Nanobody substitutions against a Sphingomonas DUF4402 protein

An exposed strand alanine, contacted by both CDR1 and CDR2 of the starting nanobody, marked the site on the target, a DUF4402 domain-containing protein from Sphingomonas. The surrounding surface consisted largely of alanines, threonines and other small residues. All structures were predicted, and every outcome was computed from their interfaces rather than measured.

Target sequence, possibly one domain of the protein: MKMFARLFICVSATLMPAAVMAQTSASGTGSLTVIQPLTITKNADLQFGSVVRPVSAAGAVAVAVTGARTVTGDIQALASGDTPQAARFTISGEGGHALSVTIPASFTLANGAQSLVVTTTNNLTGALSAQTLSGTAGGAGTLDVRVGGTVALATTTPAGLYTGAFTVSTAYN

Starting nanobody: QVQLVESGGGLVQAGGSLRLSCAASGFTISNVLMYWYRQAPGKEREWVAAIIPPGDITEYADSVKGRFTISRDNAKNTVYLQMNSLKPEDTAVYYCYVLYPEEYWGQGTQVTVSA

Folding the sequences together gives this model.
């Protein structure tokens, strides 16, 4: 006679829900525009042809951007020798894109120690620094550049061949 | 655009002097052949003087040699004609002229030389 009380030990495991870490994100984008390189091609040199020096009145020889030659004073223009022509260049690149063109205002023709000055003209309208290629973006574009000039001759200008170089340059804006 | 504007004409007695000016715009005169021409009543336009680059060589019609002097001031973009010992035969409209590469004429300035 006498029954003992039983002690029960319960271990309670508490299950906590795992916290899911909320991630925050933002998407960015990248972009790159690729355009065609500028090229410049010389199609023709500036040629004044052959003239007879003035005898009694100084004169000029002019070649327009159209290639037409005009003379003043008593200069006699000859049909022999080089055909008079304007210089011609083709600029090619990204259609419709803005560009700058550099054309020297003058350059020198030399014959040994003797020199003549060419004053240049061109066919471009508006500022040379604010030109535009033909066409539209995504396609090819061009710009036709023509360079004419004027040379003064005195009655004392030494005879001979006068030659010189000039540079036309271009860059995208 | 190229433009030439003459000034300095007027009435002067024989033996007197005048200085004409030609103000240029639309181009720089420094490397360009510049001319003076004149036209008397009922006559063809005739060459008077030229100033020739480089070095500003000057050339004159025989009728004005020793009396007229062409010069330029590149800073003012202006050509001058100094006319001394004026004669009644110098009475004309005086024009500034350039080939660049087209022909350009000024409007002219009247010079009248009284006996």

Numbering is sequential along each chain, without an antibody scheme. All substitutions were in the nanobody.

Trial 1 introduced P53N+P54Y+P101D. In CDR2, Pro53 had touched target Ala152 and Pro54 target Val117, while Pro101 in CDR3 lay against target Ala64 and Thr121. The variant outperformed the starting design in silico and was carried forward. Tyr54 rested on target Leu116 and Ala152 and hydrogen-bonded to the Ala152 backbone, whereas Asn53 made no persistent contact and Asp101 kept only Thr121. A ring with a polar tip plausibly suited this patch, although its contribution was not isolated.

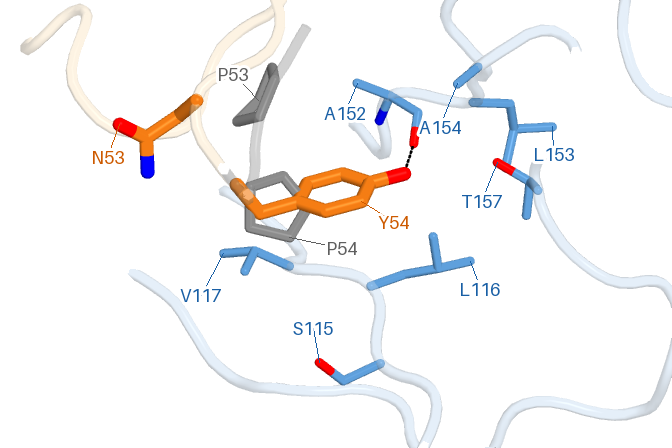
P54Y and P53N near target Leu116, Val117 and Ala152, with old side chains in gray, new ones in orange and target residues in blue. Throughout, dashed lines are the polar contacts of just the one model drawn; the text counts only contacts that most of the models share.

Trial 2 tested I52F+Y100L. Ile52 in CDR2 had covered target Ala58, Ala152 and Ala154, and Tyr100 in CDR3 had met target Thr119 and Thr121. In silico, the pair greatly underperformed the best design so far. No reliable complex was predicted; a rigid phenyl ring may have been too bulky for the alanine patch.

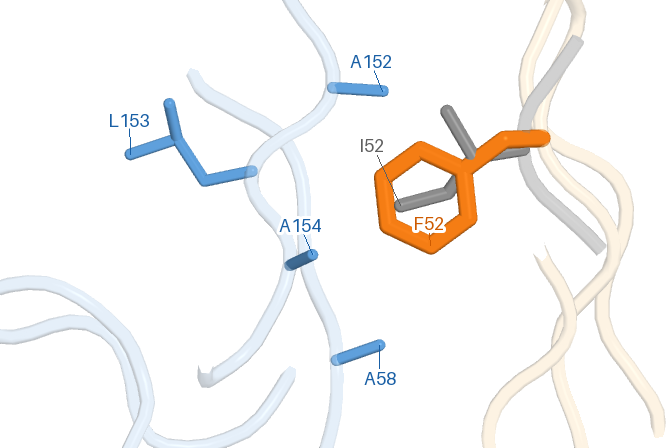
I52F beside target Ala58, Ala152 and Ala154.

Trial 3, Y54P+L99D+D101P, replaced Tyr54 at target Leu116 and Ala152, Asp101 at target Thr121, and CDR3 Leu99 at target Ala60, Ala62, Thr70 and Thr72. It underperformed by a wide margin in silico, and its placement was uncertain. Both prolines had been present at the start, which cast suspicion on Asp99: burying a carboxylate against methyl groups is costly.

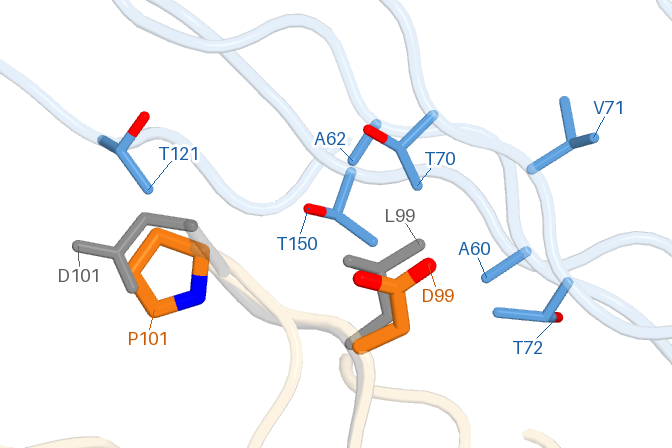
L99D and D101P, overlaid on the earlier design's pose, near target Ala60, Ala62, Thr70, Thr72 and Thr121.

Trial 4 combined L33V+Y54P+Y100F. Leu33 in CDR1 had lain along target Ala58, Gly59 and Ala60, Tyr54 against Leu116 and Ala152, and Tyr100 against Thr119 and Thr121. Heavy underperformance in silico followed, with no dependable binding mode. Losing the Tyr54 ring and hydroxyl was a possible cause, inseparable from the other changes.

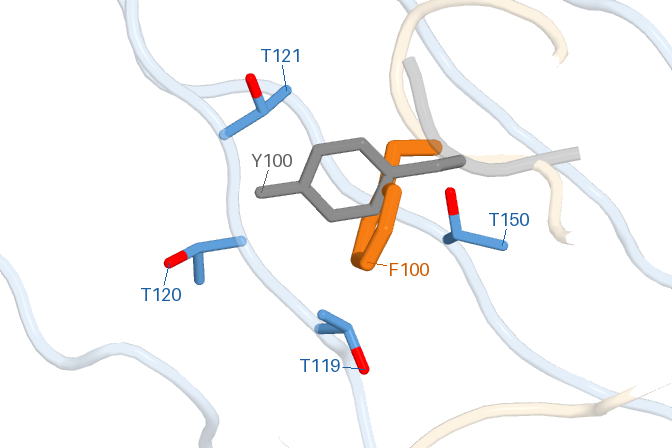
Y100F beside target Thr119 and Thr121.

In trial 5, I52L+Y54P altered the CDR2 residues that shared target Ala152, with Ile52 also touching Ala58 and Ala154, and Tyr54 touching Leu116. The variant greatly underperformed in silico and could not be placed with confidence. Leucine preserves the size and hydrophobicity of isoleucine, so the proline seemed the likelier liability.

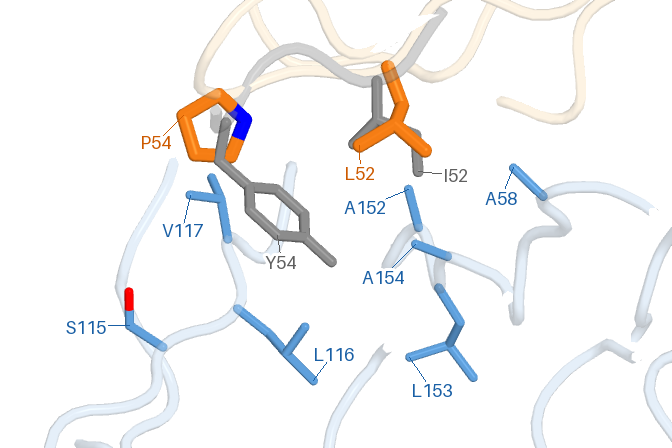
Y54P and I52L near target Ala58, Leu116, Ala152 and Ala154.

Trial 6 made L33A+Y100L, shrinking the side chains that had touched target Ala58 to Ala60, and Thr119 and Thr121, respectively. This design greatly outperformed the best design so far in silico and replaced it. Ala33 only grazed target Ala152, and Leu100 grazed Ala62, Thr121 and Thr150. Nanobody Tyr35 exchanged its hydrogen bonds to target Thr72 and the Ala58 backbone for one to the Gly59 backbone, framework Trp47 reached target Ser56, and Asn31 left target Val117. Less bulk may have let the nanobody settle differently against the strands. Y100L had also appeared in trial 2, so it did not ensure a gain.

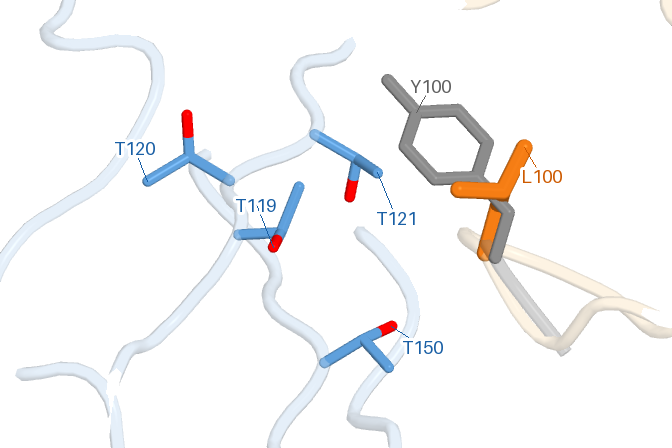
Y100L beside target Thr119, Thr121 and Thr150.

Trial 7 examined Y54I+E59G. Tyr54 now touched target Val117 as well as Leu116 and Ala152, while Glu59 in CDR2 lay against target Ala58, Ala154 and Thr155, hydrogen-bonding to the Thr155 side chain and backbone. The result greatly underperformed in silico. No trustworthy complex emerged, perhaps because neither replacement could form side-chain hydrogen bonds.

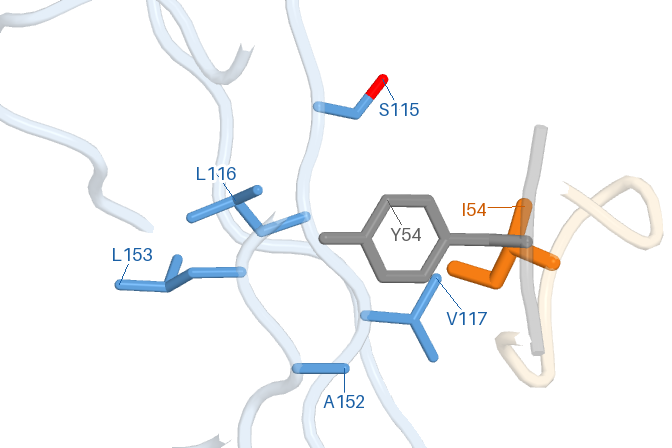
Y54I, overlaid on the earlier design's pose, near target Leu116, Val117 and Ala152.

Trial 8, Y54R+L100Q, removed the tyrosine from the target's Leu116, Val117 and Ala152 patch and the leucine that grazed Ala62, Thr121 and Thr150. Here the underperformance in silico was large. Arg54 merely brushed target Ser106, Thr108 and Val117, the Gln100 backbone hydrogen-bonded to Thr150, and Trp47 lost Ser56. A flexible, charged side chain was probably a poor cover for the nonpolar patch.

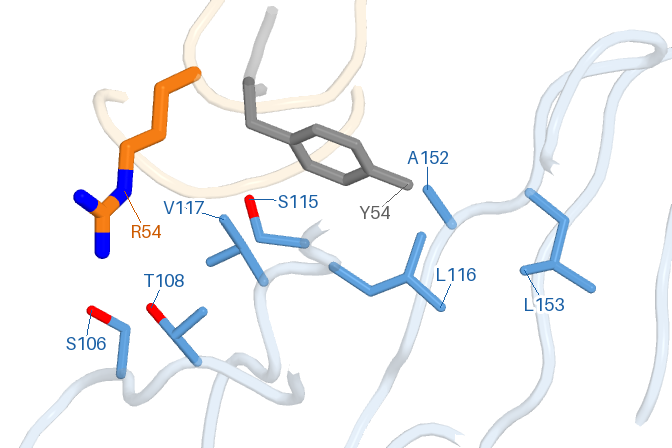
Y54R among target Ser106, Thr108, Leu116, Val117 and Ala152.

Trial 9 applied Y35E+Y54K. Tyr35 in CDR1 had rested on target Ala58 and Gly59, and Tyr54 on Leu116, Val117 and Ala152, each with a hydrogen bond to the target backbone. The variant greatly underperformed in silico, leaving its docking unresolved. Both new charges presumably lacked partners on this uncharged surface.

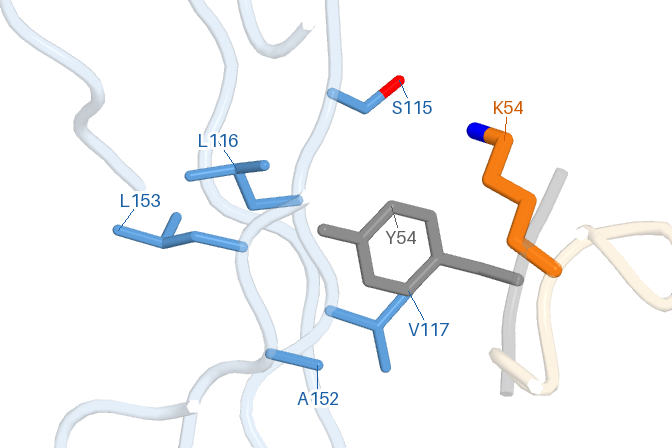
Y54K, overlaid on the earlier design's pose, near target Leu116, Val117 and Ala152.

Trial 10 introduced N53L+L99F. Asn53 had lightly touched target Val117, Thr119 and Ala152; Leu99 had contacted target Ala60, Ala62 and Thr70, with its backbone hydrogen-bonded to Thr150. In silico the combination underperformed severely, and no reliable arrangement was found. Phe99 may have crowded the strands, though Leu53 could also have been responsible.

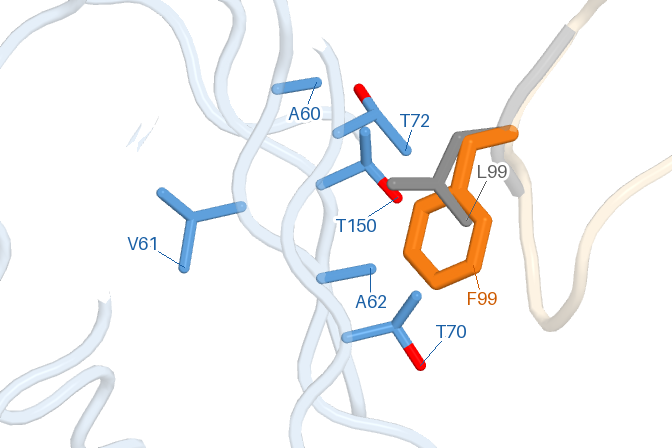
L99F, overlaid on the earlier design's pose, near target Ala60, Ala62, Thr70 and Thr150.

Trial 11 tested L99I+D101N in CDR3. Leu99 had the contacts just described, and Asp101 by then touched target Ala64 and Thr121, hydrogen-bonding to Thr121 and the Val65 backbone. The pair outperformed the best design so far in silico and was retained. Ile99 traded Ala60 for Thr72 and kept its backbone bond to Thr150. Asn101 lost the Thr121 hydrogen bond but kept the one to Val65, against which it now also rested. Altered branching or removal of a charge could each have helped.

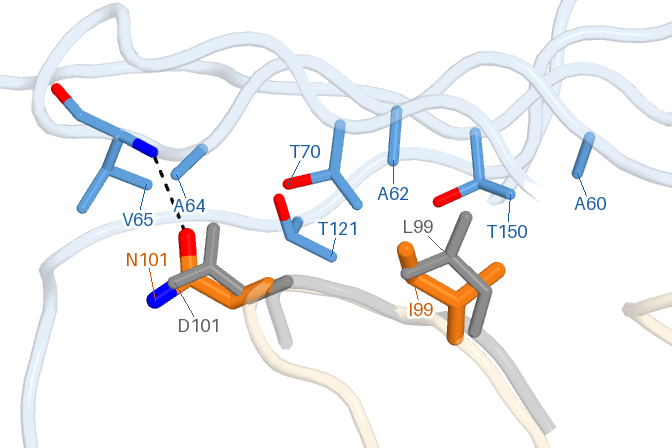
L99I and D101N near target Ala62, Ala64, Val65, Thr70, Thr121 and Thr150.

Trial 12, V32L+Y97M, changed CDR1 Val32, which touched target Thr119, and CDR3 Tyr97, which touched target Thr72. It greatly underperformed in silico and yielded no credible complex. The earlier contacts did not reveal which substitution mattered.

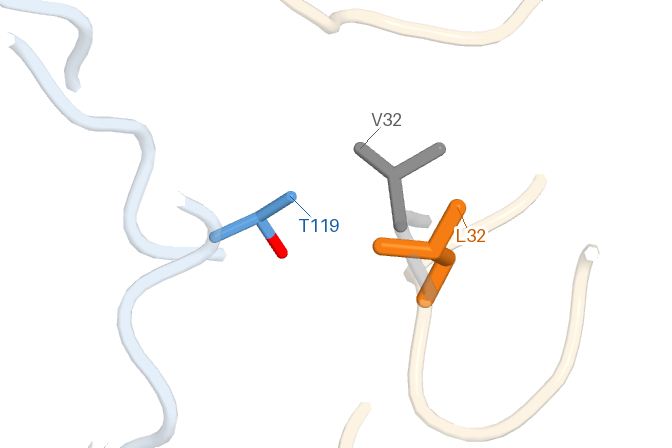
V32L beside target Thr119.

Trial 13 combined N31E+Y54F+N101D. The Asn31 backbone in CDR1 had hydrogen-bonded to target Thr119, Tyr54 had covered Leu116, Val117 and Ala152, and Asn101 had met Ala64, Val65 and Thr121. A large underperformance in silico resulted. Glu31 preserved the backbone bond, but Phe54 kept only Val117 and Asp101 only Thr121. Since earlier best designs had carried Asp101, the missing tyrosine hydroxyl was a plausible cause, as was the added negative charge.

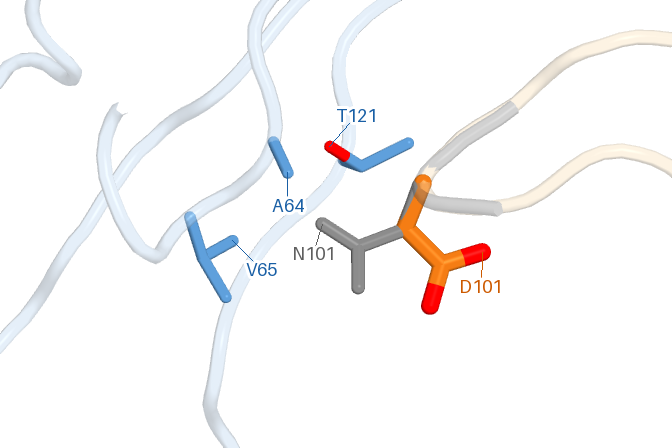
N101D beside target Ala64, Val65 and Thr121.

Trial 14 shortened CDR2 side chains with I52V+Y54N+E59D. Ile52 had touched target Ala152 and Ala154, Tyr54 its usual patch, and Glu59 target Ala58, Ala154 and Thr155. The variant greatly underperformed in silico. Its position was indeterminate, possibly because the shorter residues could not reach their former partners.

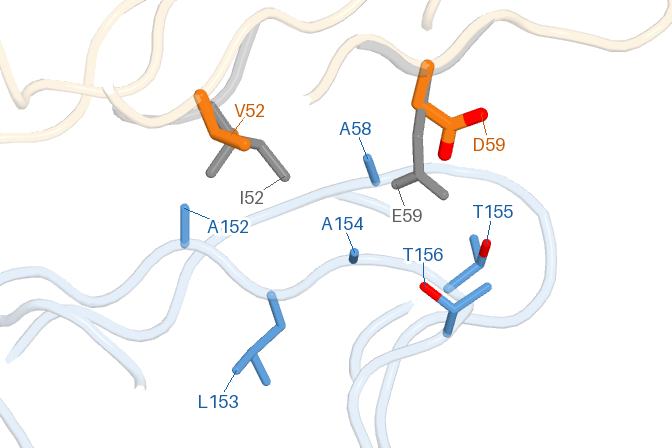
E59D and I52V, overlaid on the earlier design's pose, near target Ala58, Ala152, Ala154 and Thr155.

Trial 15 made I52L+Y97F, at positions contacting target Ala152 and Ala154, and target Thr72, respectively. It roughly matched the best design so far in silico and was not adopted. Leu52 kept Ala152, Phe97 kept Thr72, and nanobody Asn53 gained a hydrogen bond to target Thr119. The Tyr97 hydroxyl thus appeared dispensable, and the tolerance of Leu52 further implicated Y54P in trial 5.

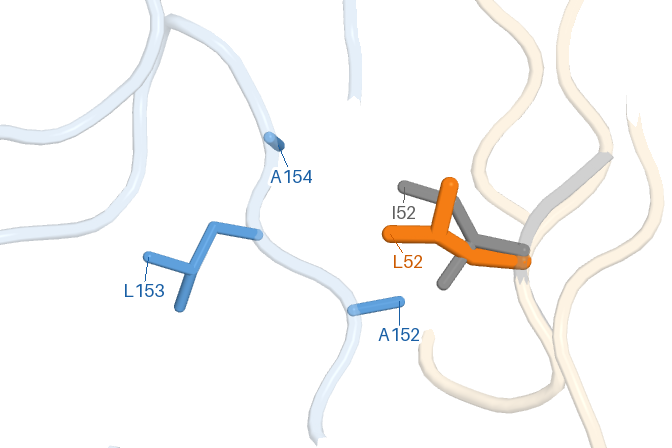
I52L beside target Ala152 and Ala154.

Trial 16 applied N31H+Y54E+Y97W, where the old residues had engaged target Thr119, the Leu116, Val117 and Ala152 patch, and Thr72, respectively. In silico, it underperformed by a wide margin. His31 kept the backbone bond and reached target Ser106, and Trp97 stayed on Thr72, which Ile99 lost. Glu54 made no lasting contact, suggesting again that charge did not suit this patch.

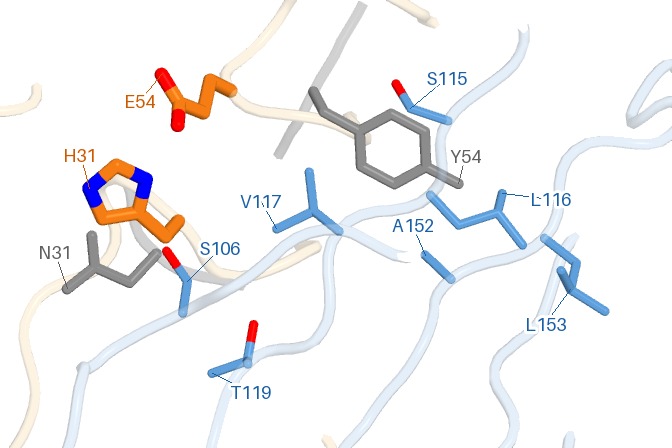
Y54E and N31H near target Ser106, Leu116, Val117, Thr119 and Ala152.

The best design overall came from trial 11 and carried L33A+P53N+P54Y+L99I+Y100L+P101N. It greatly outperformed the starting nanobody in silico, with a confidently predicted interface.

Final nanobody: QVQLVESGGGLVQAGGSLRLSCAASGFTISNVAMYWYRQAPGKEREWVAAIINYGDITEYADSVKGRFTISRDNAKNTVYLQMNSLKPEDTAVYYCYVILNEEYWGQGTQVTVSA

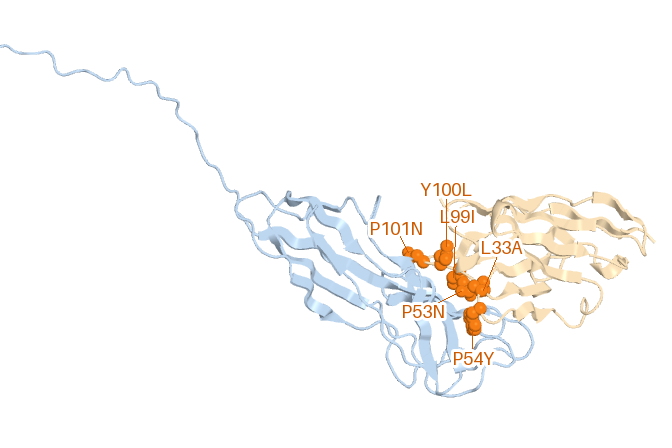
The final complex, with the target in pale blue, the nanobody in pale orange and side chains differing from the start as orange spheres.

The predictions favored uncharged packing combined with hydrogen bonds to the target backbone. Nanobody Tyr54 supplied both at target Leu116, Val117 and Ala152, and every variant replacing it greatly underperformed, although it was never changed alone. Nanobody Tyr35 bonded to target Gly59, Trp47 covered target Ser56 to Ala58, and Glu59 showed that a charged residue could fit when hydrogen-bonded to target Thr155. Isoleucine or leucine suited position 52 over target Ala152, and tyrosine or phenylalanine suited position 97 over target Thr72. In CDR3, the models preferred Ile99, against target Ala62, Thr70 and Thr72, together with Asn101 at target Val65. They also favored reduced bulk at positions 33 and 100 as a pair. On this confounded evidence, the predictions argued against phenylalanine at 52 or 99, charges at 35, 54 or 99, and shortening the CDR2 side chains that reached target Ala152 and Thr155.